Mutational analysis of an antibody Fv against a bacterial WYL domain-containing protein

Target, a bacterial WYL domain-containing protein: MIPKTREEAIQRLSANLCEVVFRKKTTGDVRQMECTLDPQHMPIGTFQSLGNLDRYELQSDIVPVWDTGKSAWRSFDIKTVLNFDVISE

Starting Fv, numbered sequentially along each chain: VH: EVQLVESGPSLVKPSQTLSLTCSVTGDSVTRGLRNWIRKFPGNKLEFMGYIANDGRTFYKPSLKSRISITRDTSKNQYFLQLNSVTAEDTATYYCARFNLGEERPVSYIAYWGQGTSVTVSS VL: DIQMTQTTSSLSASLGDGITISCRASQDIKNYLNWYQQKPDGTVKLLIYYTSNLGSGVPSRFSGSGSGTDYSLTISNLEQEDIATYFCQQTYTNTGTFGGGTKLEIK

Structure prediction before any mutation:
Amino acid sequence: MIPKTREEAIQRLSANLCEVVFRKKTTGDVRQMECTLDPQHMPIGTFQSLGNLDRYELQSDIVPVWDTGKSAWRSFDIKTVLNFDVISE
Amino acid sequence: EVQLVESGPSLVKPSQTLSLTCSVTGDSVTRGLRNWIRKFPGNKLEFMGYIANDGRTFYKPSLKSRISITRDTSKNQYFLQLNSVTAEDTATYYCARFNLGEERPVSYIAYWGQGTSVTVSS
Amino acid sequence: DIQMTQTTSSLSASLGDGITISCRASQDIKNYLNWYQQKPDGTVKLLIYYTSNLGSGVPSRFSGSGSGTDYSLTISNLEQEDIATYFCQQTYTNTGTFGGGTKLEIK
Repeated sequence: MIPKTREEAIQRLSANLCEVVFRKKTTGDVRQMECTLDPQHMPIGTFQSLGNLDRYELQSDIVPVWDTGKSAWRSFDIKTVLNFDVISE
Repeated sequence: EVQLVESGPSLVKPSQTLSLTCSVTGDSVTRGLRNWIRKFPGNKLEFMGYIANDGRTFYKPSLKSRISITRDTSKNQYFLQLNSVTAEDTATYYCARFNLGEERPVSYIAYWGQGTSVTVSS
Repeated sequence: DIQMTQTTSSLSASLGDGITISCRASQDIKNYLNWYQQKPDGTVKLLIYYTSNLGSGVPSRFSGSGSGTDYSLTISNLEQEDIATYFCQQTYTNTGTFGGGTKLEIK
């Protein structure tokens, strides 16, 4: 249910609109967001603004996502995920 | 100055393939999202799909089984192919470019071609 | 798919008047709404992007507003050159759906 790796999370997000619940390490706040990496769930041209996904460092646990609720690029740390659900394919 | 000009047949028979060319001047065909839009009799516009700078395509789901958008960067052109046409494909066809706005990731059609009228009839 | 409705298909007004054209989305489109003008000769240009931003070279008598599902284009101080059909387009999804258009006539 919860992806164990950054790569698994990216694969699932690239095919789906998801709901991710995670904890911010800096504040301790629990965040819930509807997010995706699937172009069909984004505004026209939005995916093209992300750039190359592999430019992140190998030791990075950070997953970039489009937050559909806030209409912004966000990120989360895969190790802080509390829940991860597919909302729409 | 950026210009987009559609060219192709004005009459196509049912079941044939409609093939249109967009010739781009003043701009690289790889810049922005290159799309096709059509206007039906009765003035309804339909966004058909696009080819992105990286060559990835998106097609409107209802057209996906019979549409193809391709490009030729050496000629600075891109193309629409629409297979198995019927009278319902009679429309004015526009090529167009989406630009990103100043606030990313906002987009809009900044440039439209003049349009080319296509009739599908026996 | 997101449907865009312009309930007024045609609209008649006098020179110098102000008018408002409405566009409604079938779901929240988060201000991803553009307006285009098609002149009688068939040429199309951008007027407004992202609800309220003026396109390049567009007179300030054009303005856009709205949020959620309800959006508007306002034209103040109507001029003869404003005779056109006006279309909204959502860009919140890749399907980029257009409204049905509103034809403006000057009487």

All structures and binding outcomes below were computed, and none rests on an experimental measurement.

(1) The VH R104Q/VL Y92V mutant was predicted to bind far less avidly than the starting Fv, which remained the parent. VH Arg104 had made no stable contact, whereas VL Tyr92 had hydrogen-bonded to the backbone of target Thr68. Losing that bond was a plausible cause, but the mutant could not be placed reliably and neither mutation was tested alone.

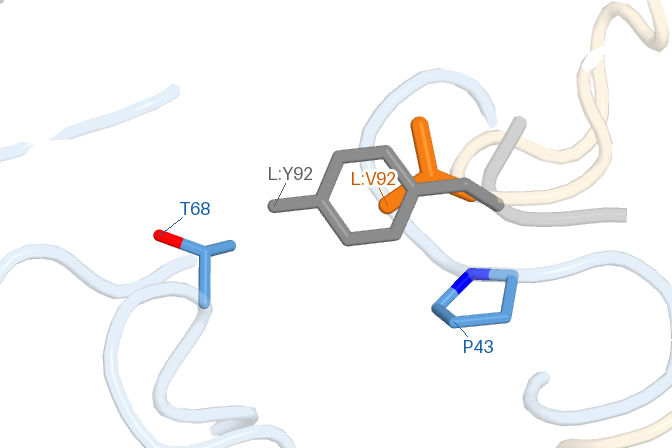
VL Y92V near target Pro43 and Thr68, with the old side chain gray, the new one orange and target residues blue. Dashes in these pictures mark polar contacts in a single prediction; only those that persist from model to model count as bonds in the text.

(2) In the VH R56I/VL N94Q mutant, the modelled interaction was greatly strengthened. VL Asn94 had hydrogen-bonded to the backbone of target Pro39. Glutamine, one methylene longer, also reached the backbone of target Met42 and Pro43 and packed against Gln40 and Ile44. VH Ile56, like the arginine, lay against target Phe47, and VH Asp54 gained a hydrogen bond to target Gln48. Either mutation may have contributed, and both were carried forward.

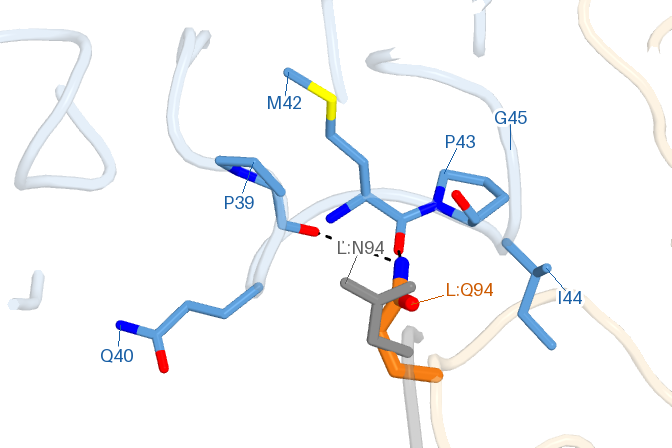
VL N94Q beside target Pro39, Gln40, Met42, Pro43 and Ile44.

(3) After VH P105I, the Fv was expected to bind far more loosely, and the parent was kept. VH Pro105 had rested against target Thr46 and Trp66; the mutant had no dependable binding geometry. The proline ring may both fit this surface and restrain CDR-H3.

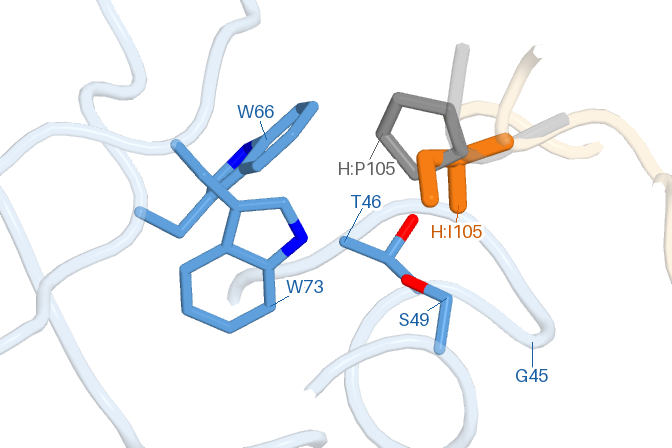
VH P105I near target Thr46, Ser49 and Trp66.

(4) With VH L100V/E102K in place, the Fv was predicted to outbind the parent and replaced it. VH Leu100 had contacted target Gly45 and Gln48, while the shorter valine retained only Gly45. Neither glutamate nor lysine at VH 102 engaged the target steadily, so the contacts left the gain unexplained.

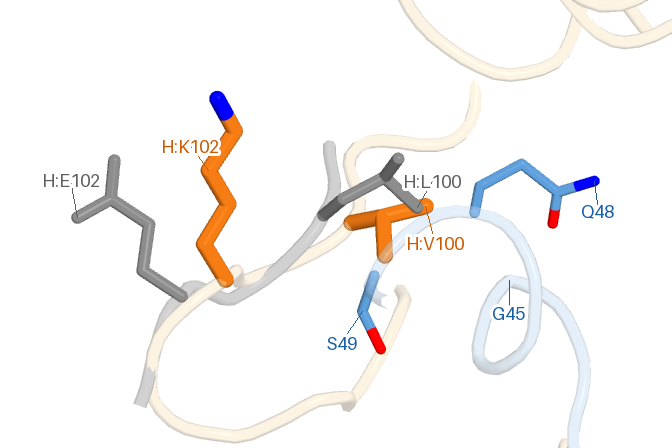
VH L100V/E102K with target Gly45, Gln48 and Ser49.

(5) The VL T93N/G96D mutant was computed to bind much less avidly than the parent and was discarded. VL Thr93 had grazed target Met42 and Ile44, and VL Gly96 had grazed Ile44. A carboxylate near that hydrophobic side chain could be costly, although no reliable complex was obtained to support this.

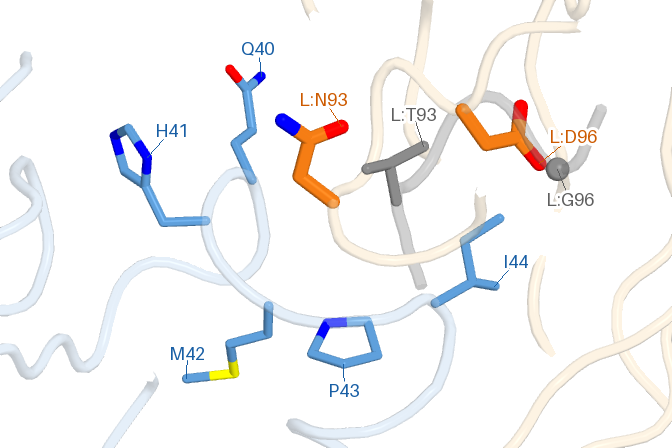
VL T93N/G96D near target Met42 and Ile44.

(6) In the VH S107T/VL Q94N mutant, the predicted interaction was greatly weakened, and the parent stood. VH Thr107 preserved the serine's packing and backbone hydrogen bond with target Ile44. VL Asn94 kept only the bond to target Pro39, and VH Phe47 lost its packing against target Ile44. These changes implicated the shorter amide without excluding a cost from threonine.

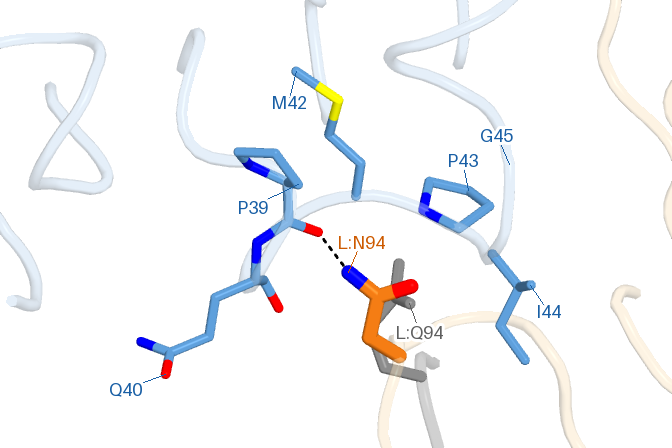
VL Q94N beside target Pro39, Met42, Pro43 and Ile44.

(7) After VH P105L, much looser binding was predicted, and the mutation was dropped. The proline's packing against target Thr46 and Trp66 gave way to an uncertain arrangement. As with isoleucine, hydrophobicity alone apparently could not substitute for the ring.

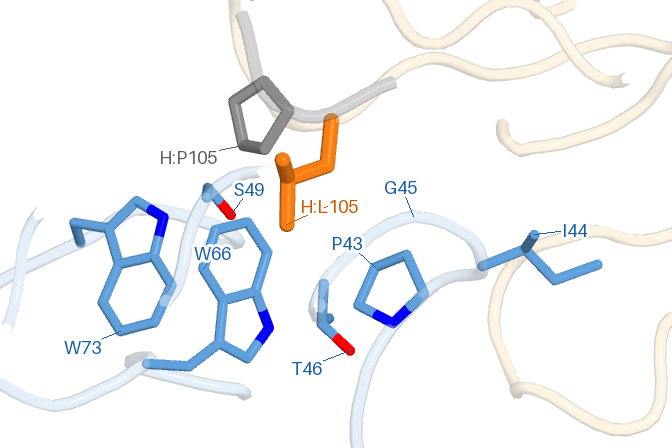
VH P105L near target Thr46, Ser49, Trp66 and Trp73.

(8) With VH Y50D in place, the modelled Fv fell far short of the parent, which was retained. VH Tyr50 had only brushed target Ile44, yet the mutant could not be positioned with confidence. The aromatic ring may help shape a nonpolar environment that aspartate would disrupt.

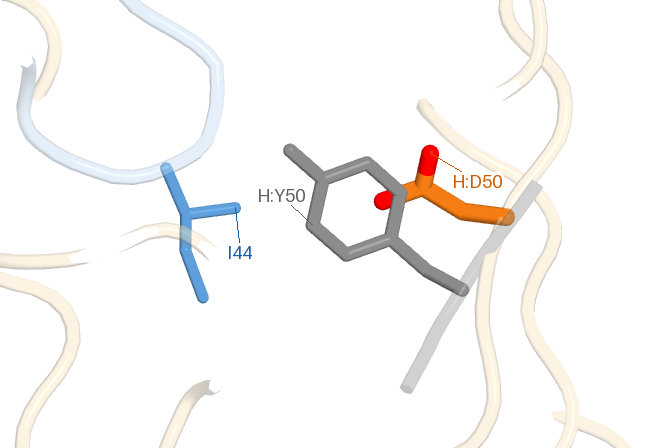
VH Y50D with target Ile44.

(9) The VL T91I mutant was expected to bind far less avidly than the parent and was set aside. VL Thr91 had packed against target Ile44 and shared a backbone-to-backbone hydrogen bond with it. Isoleucine could in principle keep that bond, but no convincing complex emerged, suggesting that threonine's size or hydroxyl mattered.

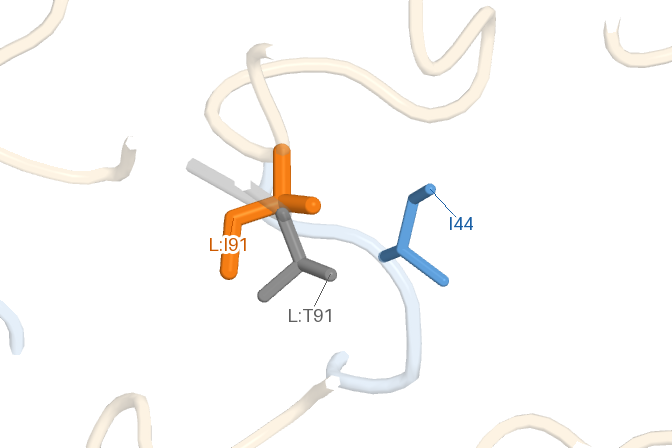
VL T91I beside target Ile44.

(10) In the VH D54N/VL G55A mutant, the computed interaction was much weaker, and neither mutation was kept. VH Asp54 had by then only skimmed target Phe47 and Gln48; asparagine made no persistent contact, and nearby VH Ile56 lost its packing against target Phe47. Neither residue at VL 55 engaged the target steadily. A disturbance of CDR-H2 was plausible, although an indirect VL effect remained possible.

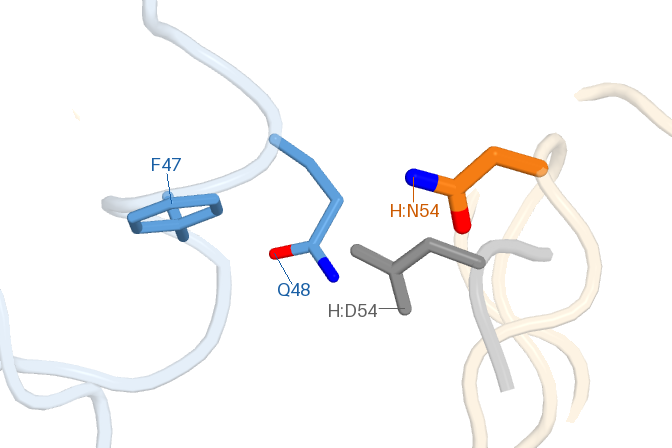
VH D54N near target Phe47 and Gln48.

(11) After VL T91D, the Fv was predicted to bind far more loosely, leaving the parent unchanged. The threonine's packing and backbone bond with target Ile44 had no reliably modelled counterpart. Together with the isoleucine result, this suggested a need for a small, uncharged side chain.

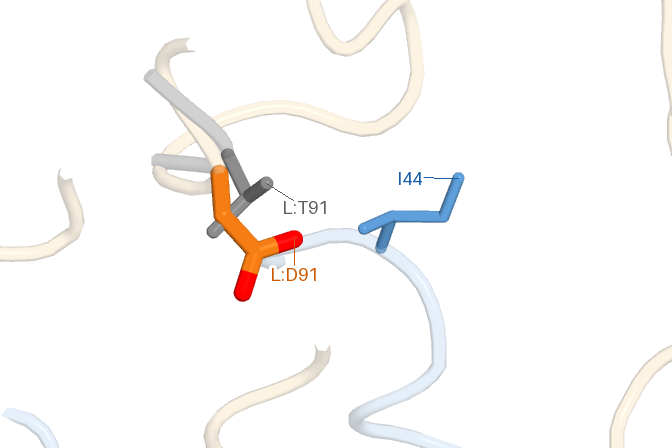
VL T91D beside target Ile44.

(12) With VH S107D/VL Y32K in place, the Fv was computed to underperform the parent by a wide margin and was rejected. VH Ser107 had hydrogen-bonded to the backbone of target Ile44 and packed against that residue, while VL Tyr32 had covered target Pro43. The mutant's placement was uncertain, and either new charge might have suited this nonpolar stretch poorly.

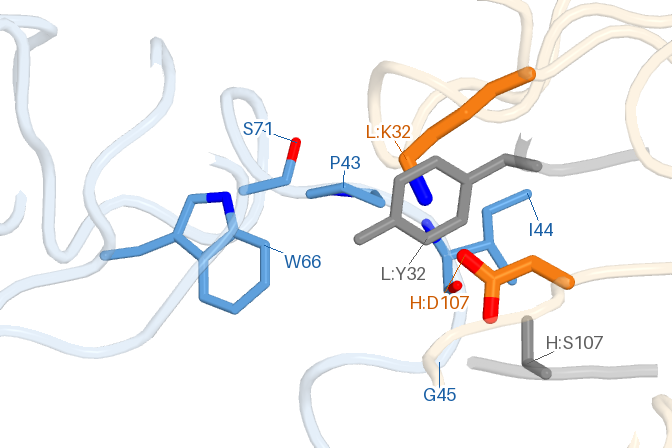
VH S107D/VL Y32K near target Pro43, Ile44 and Trp66.

(13) After VH G101L, tighter binding was predicted, and the mutant became the parent. Neither glycine nor leucine contacted the target steadily. However, VH Lys102 and VH Pro105 gained packing against target Ser49, while VH Ser107 lost its packing against target Ile44 but kept the hydrogen bond. Leucine may have acted indirectly by restricting the conformation of CDR-H3.

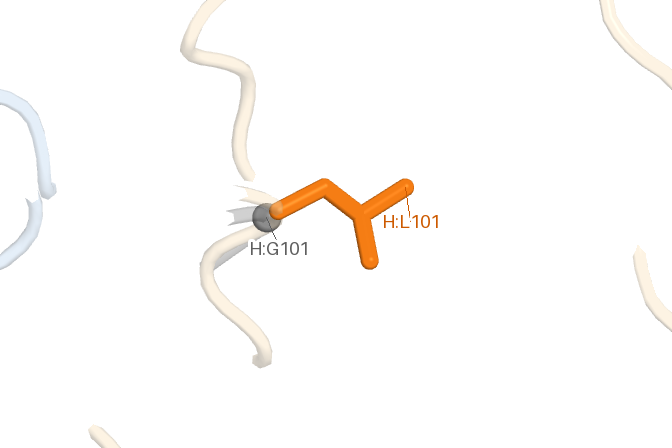
VH G101L, with no target residue near enough to be drawn.

(14) The VL G96D mutant was predicted to bind much less avidly than the parent and was not retained. Aspartate, like glycine, only grazed target Ile44. Although VH Tyr50 gained packing there, VL Gln94 lost its bonds to the backbone of target Met42 and Pro43, and VH Ile56 no longer packed against target Phe47. Aspartate alone was therefore damaging, perhaps by unsettling neighboring contacts.

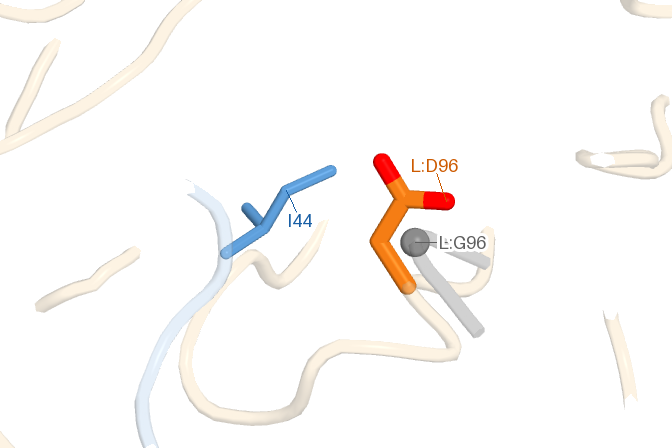
VL G96D with target Ile44.

(15) In the VL Y32F/G96Y mutant, the modelled interaction was weakened, and the parent was kept. VL Phe32 retained the contact with target Pro43 and added Trp66 and Ser71. VL Tyr96, VH Leu33 and VH Tyr50 now packed against target Ile44, and VH Val100 against target Gln48. However, VH Phe47, Ala52 and Ile56 lost their packing against target Ile44, Gln48 and Phe47, respectively. Bulk at VL 96 may have shifted the target, though the mutations were not separated.

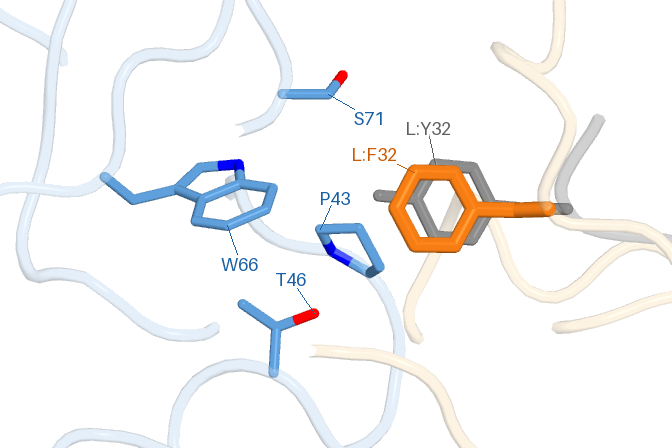
VL Y32F near target Pro43, Trp66 and Ser71.

(16) After VH V100R/VL Q94N, far looser binding was expected, and the mutant was discarded. VH Val100 had lain against target Gly45, and VL Gln94 had bonded to the backbone of target Pro39, Met42 and Pro43. No trustworthy complex was obtained. The shorter amide may again have been costly, as may a long, charged arginine beside target Gly45.

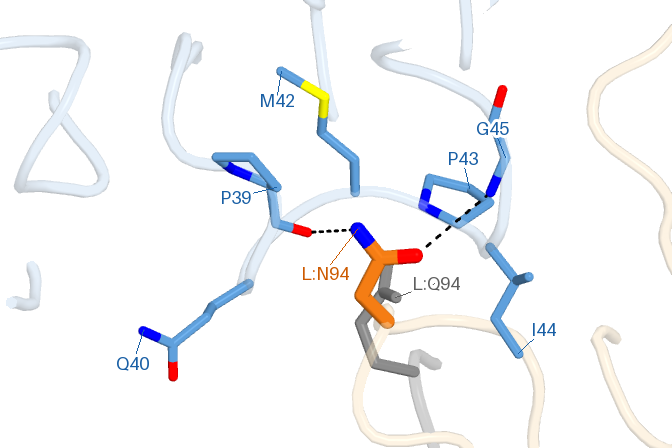
VL Q94N with target Pro39, Gln40, Met42 and Pro43.

The best design carried VH R56I/L100V/G101L/E102K and VL N94Q, and was predicted to bind far more tightly than the starting Fv through a confidently modelled interface.

Final Fv: VH: EVQLVESGPSLVKPSQTLSLTCSVTGDSVTRGLRNWIRKFPGNKLEFMGYIANDGITFYKPSLKSRISITRDTSKNQYFLQLNSVTAEDTATYYCARFNVLKERPVSYIAYWGQGTSVTVSS VL: DIQMTQTTSSLSASLGDGITISCRASQDIKNYLNWYQQKPDGTVKLLIYYTSNLGSGVPSRFSGSGSGTDYSLTISNLEQEDIATYFCQQTYTQTGTFGGGTKLEIK

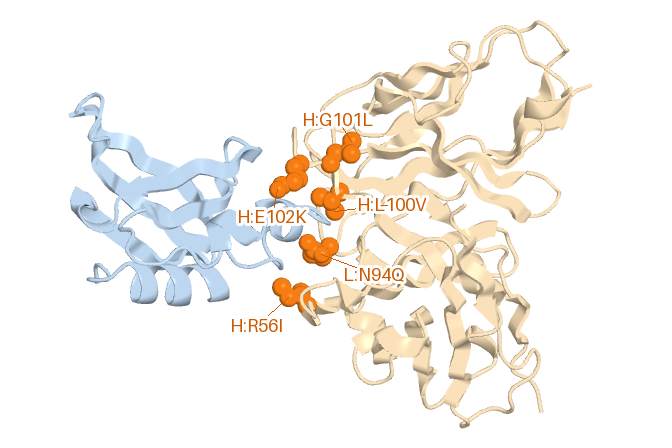
The final complex, with the target pale blue, the Fv pale orange and side chains differing from the start as orange spheres.

Overall, the predictions favored a binder that hydrogen-bonded to the target backbone between Pro39 and Ile44 and surrounded target Ile44 with uncharged residues. Glutamine at VL 94 supplied reach that asparagine lacked, the small VL Thr91 and VH Ser107 bonded to the backbone of target Ile44, and the aromatic VH Phe47 and Phe98 packed against that residue. Around this core, the favored design placed an aromatic ring at VL 32 on target Pro43, isoleucine at VH 56 on target Phe47, valine at VH 100 on target Gly45, and proline at VH 105 against target Thr46, Ser49 and Trp66. Leucine was preferred to glycine at VH 101 despite making no stable contact. The predictions disfavored aspartate near target Ile44, branched aliphatic replacements for VH Pro105 or VL Thr91 and, less certainly, a bulky residue at VL 96.